# Side-chain changes in a nanobody directed at a DUF1488 domain-containing protein

The target is a DUF1488 domain-containing protein.

Target sequence: MDVATLYEAARNAGLLTAVTVAGTTVQCAFRAPDETVLDGFALSRDYQIDYPASWLTLAVGDTVEVAGNTFQVRDVRAIGDGTERRASLTQL

Starting nanobody, numbered sequentially along the chain: QVQLVESGGGLVQPGGSLRLSCAASGFTFRLYPMNWVRQPPGKGLEWVSAINGDGSDTYYADSVEGRFTIIRDNDKKMVYLQMTSLKTEDTAVYYCARVDAFTLIRLLRGQPPEGQGTQVTVSS

Co-folded model of the target and the binder:
Amino acid sequence: MDVATLYEAARNAGLLTAVTVAGTTVQCAFRAPDETVLDGFALSRDYQIDYPASWLTLAVGDTVEVAGNTFQVRDVRAIGDGTERRASLTQL
Amino acid sequence: QVQLVESGGGLVQPGGSLRLSCAASGFTFRLYPMNWVRQPPGKGLEWVSAINGDGSDTYYADSVEGRFTIIRDNDKKMVYLQMTSLKTEDTAVYYCARVDAFTLIRLLRGQPPEGQGTQVTVSS
């Protein structure tokens, strides 16, 4: 089963989140940081989206909108067999 | 970060009972449906049961319906699986899993949820 098919299943189950970049909206797997960090010294602000490389191209510095908030792409890396991407986001 | 810790497994005779527990932390527990999945020895993952966020709807695989009960306690952030009338085919590692995109994609790849799971062995 290829990566796009897995993400289509997640989309059809209503589990993906709309990510808007440059006026185009793509459904991605979005993870917001947990507000309660285990050690209690600082809240994590690491936001993340995962998506098929065929659905979306992002670069460091791009601005995206997710769940009504604006983020800047901090890092983009290939995961798995290279057909899936993970972008780390910083909330603006 | 999301943490799910399973416990309560053990060795039990056919016809016996066990209660599995899953302690959740690192997310707003009441907002997420939860699953139990299992992996019998040498076999792929098998979905067992699910419960919605407020506990009002429960779902079971045909092979366990009438014998297993899924329960959640949103105050304690716990999911349980009450197992009765256990059979040798119930022998497996049991995992709890949150219903979300990351977990679904992992499960569709045939990968167990992250965590150790808890071993249930049903044997004479």
């Amino acid at each position: 089963m290829d990566v796009a098919t897995l993400y289509e299943a997640a989309r059809n189950a209503g589990l993906l989140t709309a990510v808007t970049v440059a006026g185009t909206t793509v459904q991605c797997a979005f993870r917001a940081p947990d507000e309660t960090v285990l050690d209690g010294f600082a809240l994590s602000r690491d936001y993340q989206i995962d998506y098929p490389a065929s659905w979306l191209t992002l670069a460091v510095g791009d601005t995206v909108e997710v769940a009504g908030n604006t983020f800047q792409v901090r890092d983009v890396r290939a995961i798995g067999d290279g057909t899936e991407r993970r972008a780390s986001l910083t909330q603006l | 970060q999301v943490q799910l810790v399973e416990s309560g497994g053990g060795l039990v005779q056919p016809g016996g009972s066990l209660r599995l527990s899953c302690a959740a932390s690192g997310f707003t527990f009441r907002l997420y449906p939860m699953n139990w999945v299992r992996q019998p020895p040498g076999k792929g993952l098998e979905w067992v049961s699910a419960i919605n966020g407020d506990g009002s709807d429960t779902y079971y695989a045909d092979s366990v319906e009438g014998r297993f009960t899924i329960i959640r306690d949103n105050d304690k952030k716990m999911v349980y699986l009450q197992m009765t009338s256990l059979k040798t085919e119930d022998t497996a590692v049991y995992y709890c899993a949150r219903v979300d995109a990351f977990t679904l994609i992992r499960l569709l790849r045939g990968q167990p949820p992250e965590g150790q799971g808890t071993q249930v062995t049903v044997s004479s």

Every structure and every effect on binding described here is predicted by computation rather than measured.

## The CDR3 loop and its CDR1 neighbors

The first variant combines D100S and I105H in the binder's CDR3 loop, and predicted affinity decreases sharply. In the starting design, Ile105 rests against Leu6, Tyr7 and Ala10 of a target helix, while Asp100 only grazes target Leu15. The variant cannot be placed reliably on the target. A polar imidazole may suit that nonpolar patch poorly, but either mutation could be responsible.

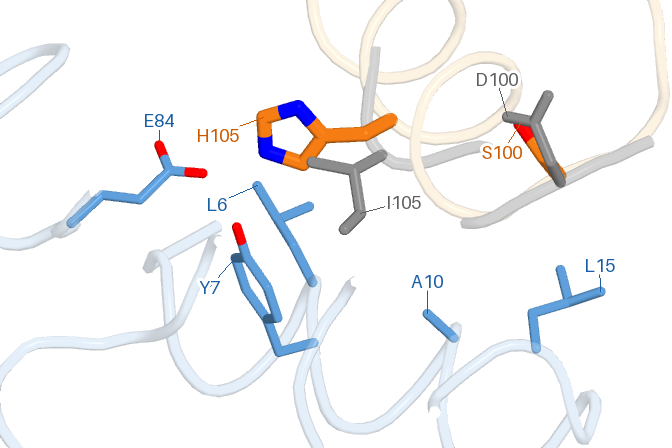
I105H and D100S are overlaid on the earlier pose, with old side chains in gray, new ones in orange, and target Leu6, Tyr7, Ala10, Leu15 and Glu84 in blue. Throughout, dashed lines are the polar contacts of just the one model drawn; only those that persist from model to model count as bonds in the text.

D100N alone is predicted to be strongly deleterious. Asparagine keeps the approximate shape of aspartate while removing its charge, yet no dependable binding mode remains. The marginal contact of Asp100 with target Leu15 does not explain so large an effect, and the starting design remains the current lead.

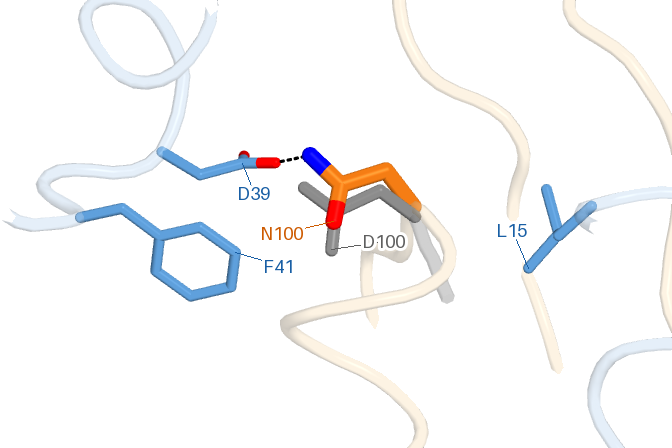
D100N is shown with target Leu15, Asp39 and Phe41.

With L31K and P33K in CDR1, predicted binding is stronger. Neither original residue touches the target consistently, nor does Lys31. Lys33, however, hydrogen-bonds to the backbone of target Gly14 and lies against Leu15. The binder also shifts, bringing its Trp47 against target Asn12 and Ala13, and its Ala50 against Ala13. Lysine offers reach and hydrogen-bond donors that proline lacks, a plausible source of the gain, although the two mutations are not separated. Both are carried forward.

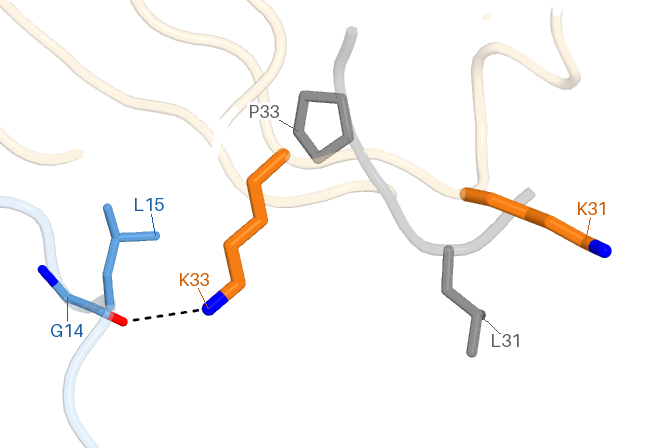
P33K and L31K are shown with target Gly14 and Leu15.

Adding D100N and F102H to this new lead is predicted to be neutral. Phe102 covers the target strand residues Ala29, Phe30, Arg31 and Asp50; His102 keeps Ala29 and Arg31, loses Phe30 and hydrogen-bonds to Asp50. Asn100 skims target Leu15, Glu35 and Leu38. Elsewhere, binder Arg98 and Thr103 meet target Leu38, while binder Val99 loses its packing against Leu15. Gains and losses appear to cancel, and the pair is not kept.

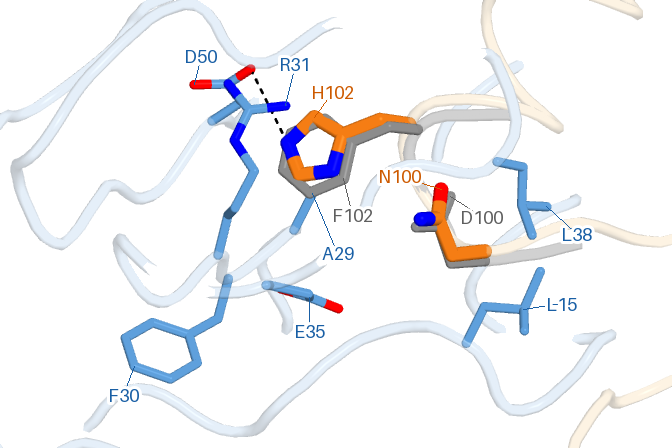
F102H and D100N are shown with target Leu15, Ala29, Phe30, Arg31, Glu35, Leu38 and Asp50.

D100M is computed to be highly unfavorable. Aspartate's light touch on target Leu15 gives way to a complex too uncertain to interpret. A long nonpolar side chain here may disturb the loop's conformation, but the contacts do not establish a cause.

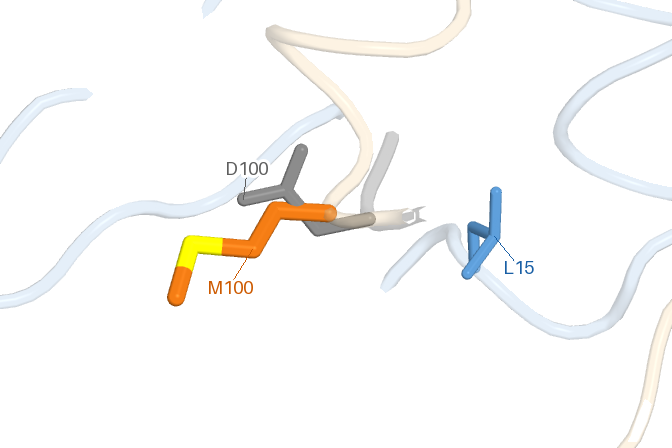
D100M is shown beside target Leu15.

## Around the target's Asn12 to Leu15 segment

Y59K together with I105T makes predicted binding much weaker. In the current lead, Tyr59 lies across target Asn12, Ala13 and Gly14 at the end of the helix, and Ile105 contacts target Leu6 and Tyr7. The variant has no well-defined placement. Losing a flat aromatic ring and shortening a hydrophobic side chain could each undermine packing.

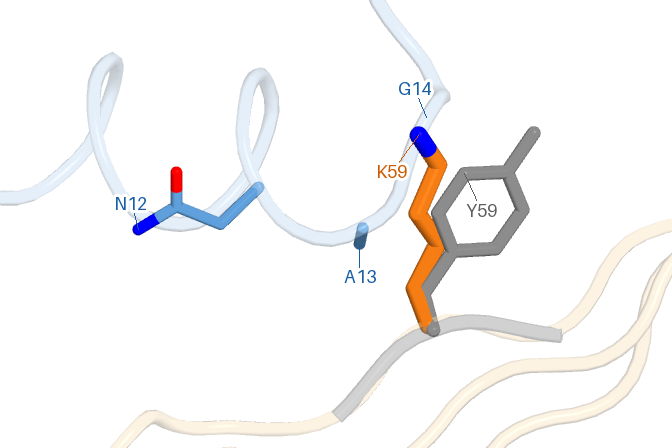
Y59K is overlaid on the earlier pose beside target Asn12, Ala13 and Gly14.

D100N returns as a single mutation, now alongside Lys31 and Lys33, and predicted affinity increases. Asn100 only brushes target Leu15, as Asp100 does, so direct contacts do not account for the gain. The same mutation is strongly deleterious in the starting design's prediction, which suggests that its effect depends on the surrounding residues or the shifted pose. Comparison with the neutral D100N and F102H pair also implies that histidine serves less well than phenylalanine at position 102. Asn100 joins the current lead.

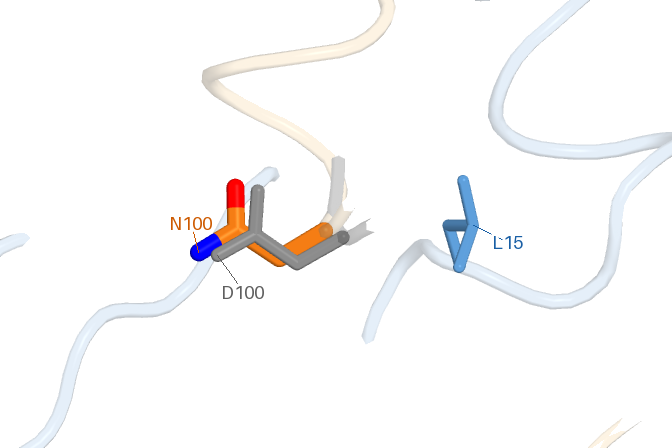
D100N is shown beside target Leu15.

The combination of K33P and A101P is predicted to be strongly deleterious. Pro33 still touches target Leu15 but cannot donate the hydrogen bond to Gly14. Pro101 retains alanine's contacts with target Leu15 and Ala29, though proline restricts the backbone. The missing hydrogen bond, a strained CDR3 or both may explain the result.

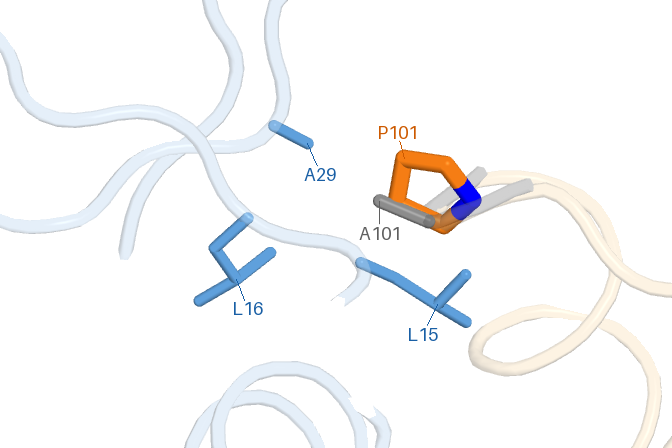
A101P is shown with target Leu15, Leu16 and Ala29.

## CDR3 against the target's helix and strands

Predicted affinity decreases steeply with L108Y and R109E. Both original residues lean on target Leu6, and Arg109 forms a salt bridge with target Glu84. No trustworthy pose emerges for the variant. In the old arrangement, Glu109 would face a like charge and Tyr108 would need more room, so either could contribute.

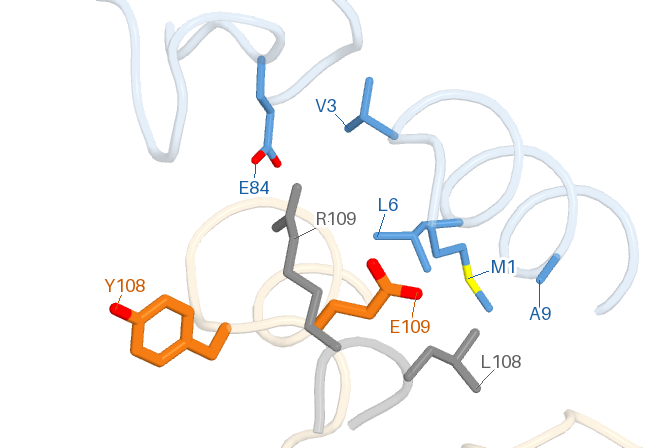
R109E and L108Y are overlaid on the earlier pose with target Met1, Val3, Leu6, Ala9 and Glu84.

V99Y paired with A101S is computed to be very unfavorable. In the current lead, Val99 scarcely reaches target Leu15, while Ala101 sits against target Leu15 and Ala29. The variant's position is uncertain. A bulky ring might crowd the loop, and a serine hydroxyl might find no partner among these nonpolar neighbors.

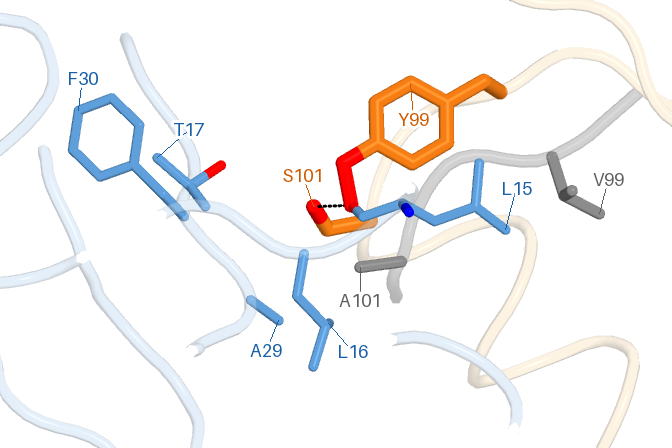
A101S and V99Y are shown with target Leu15, Leu16, Thr17, Ala29 and Phe30.

With R109Y alone, predicted binding is far weaker. Tyr109 keeps the contact with target Leu6 and adds Val3, but the salt bridge to Glu84 disappears. Binder Arg106 also comes close to the similarly charged target Arg86. This single mutation suggests that extra nonpolar contact cannot replace charge complementarity at position 109.

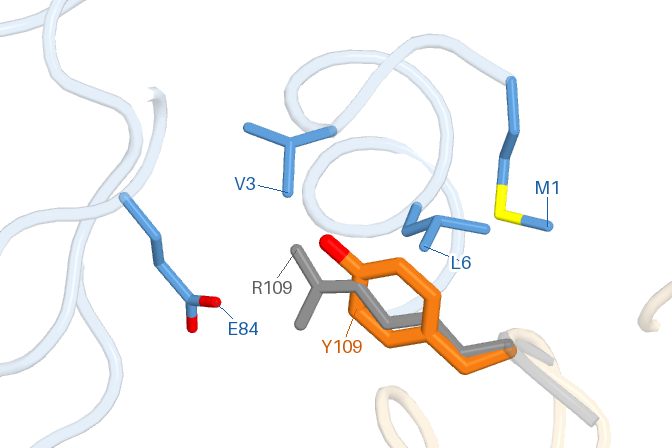
R109Y is shown with target Met1, Val3, Leu6 and Glu84.

The next variant carries F102W and I105G, and predicted affinity decreases greatly. Phe102 normally spans target Ala29, Phe30, Arg31 and Asp50, and Ile105 meets target Leu6 and Tyr7; the replacements yield no reliable complex. Tryptophan may be too large for the strand surface, while glycine removes the side chain facing the helix and loosens the backbone.

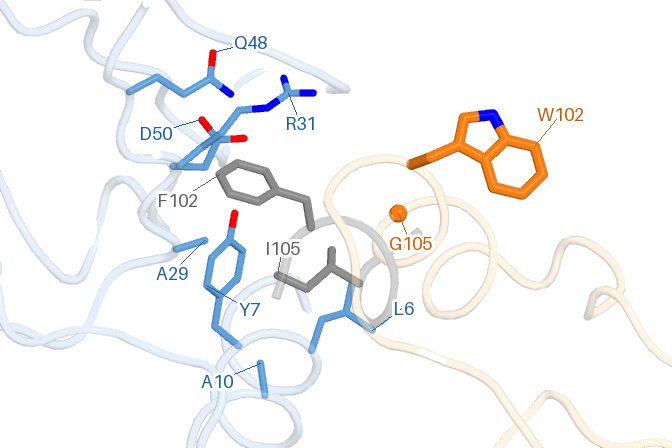
F102W and I105G are overlaid on the earlier pose with target Leu6, Tyr7, Ala10, Ala29, Arg31, Gln48 and Asp50.

A101I with L108V is predicted to be highly deleterious, and the binding mode becomes unclear. Isoleucine may overfill the space that Ala101 occupies beside target Leu15 and Ala29. Valine, conversely, may be too short to reach target Leu6 as Leu108 does. Hydrophobic character alone appears insufficient at one or both positions.

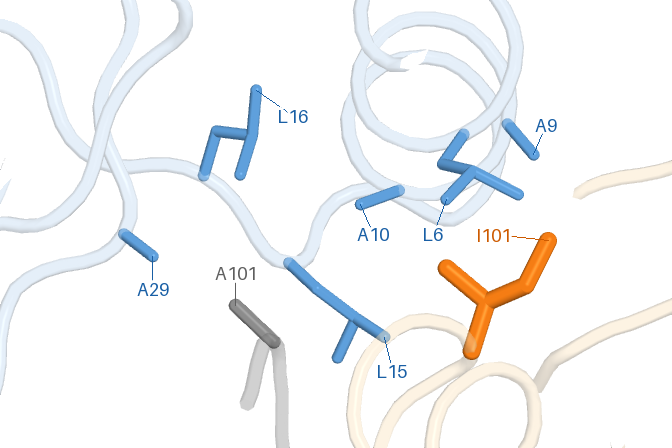
A101I is overlaid on the earlier pose with target Leu6, Ala9, Ala10, Leu15, Leu16 and Ala29.

Combining Y59G and R109Y gives much weaker predicted binding, with no credible placement of the binder. The mutations remove the ring that covers target Asn12, Ala13 and Gly14 and the charge that pairs with target Glu84. Because R109Y is already very costly alone, this variant says little about position 59.

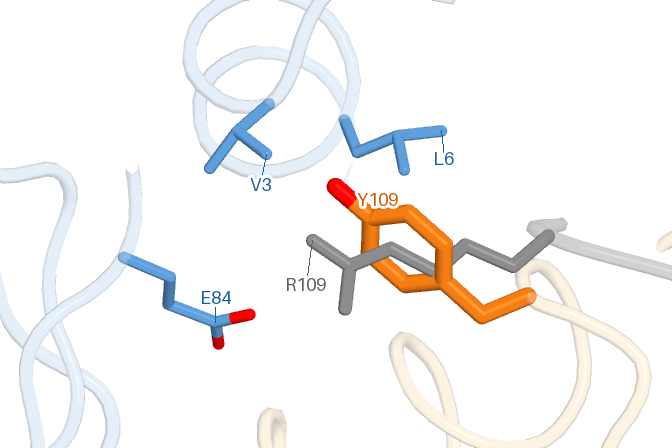
R109Y is shown with target Val3, Leu6 and Glu84.

I105F is computed to be unfavorable. Phe105 keeps isoleucine's contacts with target Leu6 and Tyr7 and reaches Ala10, while binder Leu108 gains contact with target Met1. More contact evidently need not mean a better fit: the rigid ring may sit less comfortably against the helix than a branched aliphatic chain. Ile105 stays.

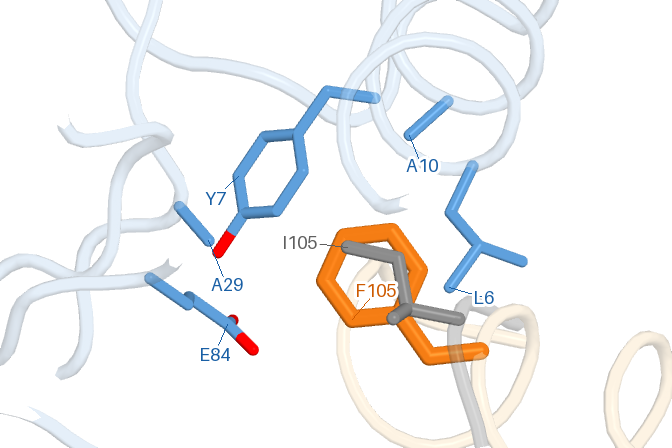
I105F is shown with target Leu6, Tyr7, Ala10, Ala29 and Glu84.

## The CDR2 periphery and the CDR1 and CDR3 contacts

G53E and D57T, both in CDR2, are together predicted to be beneficial. Neither position makes a persistent target contact before or after, and binder Lys33 loses its packing against target Leu15 while keeping its hydrogen bond to Gly14. The contacts do not explain the improvement, which might reflect loop conformation or the relocation of a negative charge. Both mutations enter the current lead.

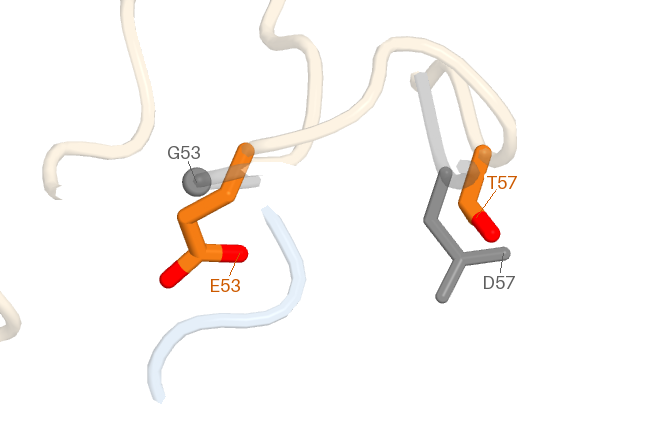
G53E and D57T are shown, with no target residue near enough to draw.

K33S with L104F leaves predicted affinity essentially unchanged. The short Ser33 gives up the hydrogen bond to target Gly14 and only grazes Leu15. Phe104 retains leucine's contacts with target Ala10 and Leu15 and extends to Ala9 and Ala13, while binder Ile105 loses the contact with Ala10 that it makes in the current lead. Broader packing may offset these losses, but neither mutation is kept.

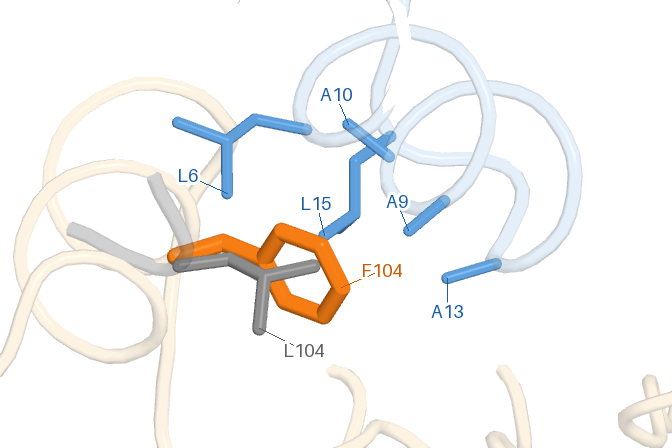
L104F is shown with target Leu6, Ala9, Ala10, Ala13 and Leu15.

For K33R plus R109T, predicted binding is far weaker, and the complex is poorly defined. Arg33 preserves the positive charge but may not reproduce lysine's hydrogen bond to target Gly14. Thr109 cannot form a salt bridge with target Glu84. That loss would agree with the R109Y result, although the two mutations' effects cannot be separated here.

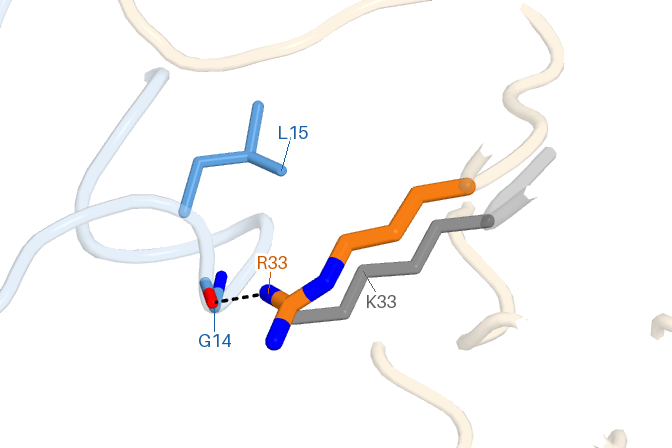
K33R is shown with target Gly14 and Leu15.

Y32R and L108F together are computed to be strongly unfavorable. In the current lead, Tyr32 rests on target Leu38 and Leu108 on target Leu6; the variant cannot be positioned with confidence. A charged arginine may be a poor partner for Leu38, and phenylalanine may fit awkwardly beside Leu6.

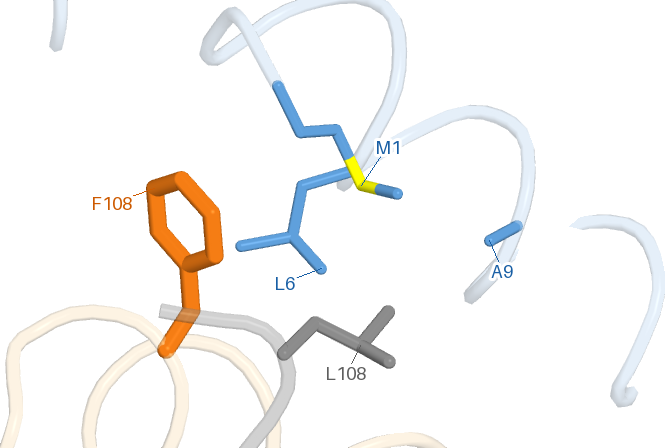
L108F is shown with target Met1, Leu6 and Ala9.

## The whole interface

The best design carries L31K, P33K, G53E, D57T and D100N. Its predicted binding is much stronger than that of the starting nanobody, and its interface is modelled with confidence.

Final sequence: QVQLVESGGGLVQPGGSLRLSCAASGFTFRKYKMNWVRQPPGKGLEWVSAINEDGSTTYYADSVEGRFTIIRDNDKKMVYLQMTSLKTEDTAVYYCARVNAFTLIRLLRGQPPEGQGTQVTVSS

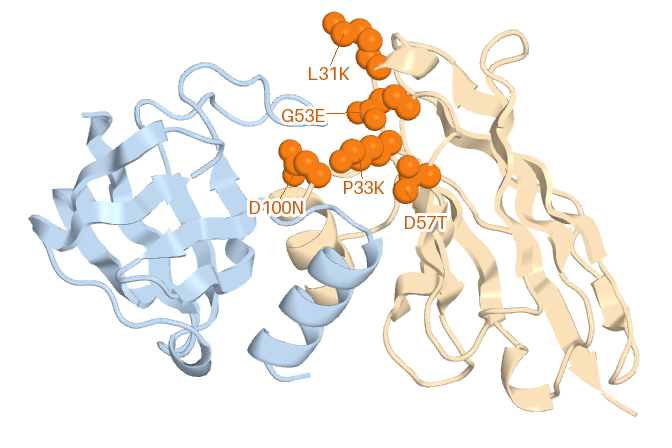
The final complex is shown with the target in pale blue, the binder in pale orange and the side chains that differ from the start as orange spheres.

The predictions favor a binder that covers the target's nonpolar surface with closely fitting side chains. Binder Leu104, Ile105 and Leu108 line the helix around target Leu6, Tyr7 and Ala10, with isoleucine preferred to phenylalanine at 105. The small Ala101 fits beside target Leu15 and Ala29, and Phe102 lays an aromatic ring on the strands. Binder Trp47, Ala50 and Tyr59 cover the end of the helix. Binder Tyr32, Arg98 and Thr103 meet target Leu38, and binder Arg106 rests on target Phe41.

Among polar contacts, the predictions most clearly favor a positive Arg109 opposite target Glu84. A long hydrogen-bond donor, Lys33, facing the target Gly14 backbone also accompanies stronger predicted binding, although serine is tolerated there alongside Phe104. Asparagine is favored at position 100 only once Lys31 and Lys33 are present.

The predictions argue against removing the charge at 109 or placing methionine at 100. They also disfavor variants with polar residues or glycine at 105, larger residues at 101, or replacements for Tyr32, Tyr59 or Leu108, but that evidence comes from paired mutations and is less certain for any one position.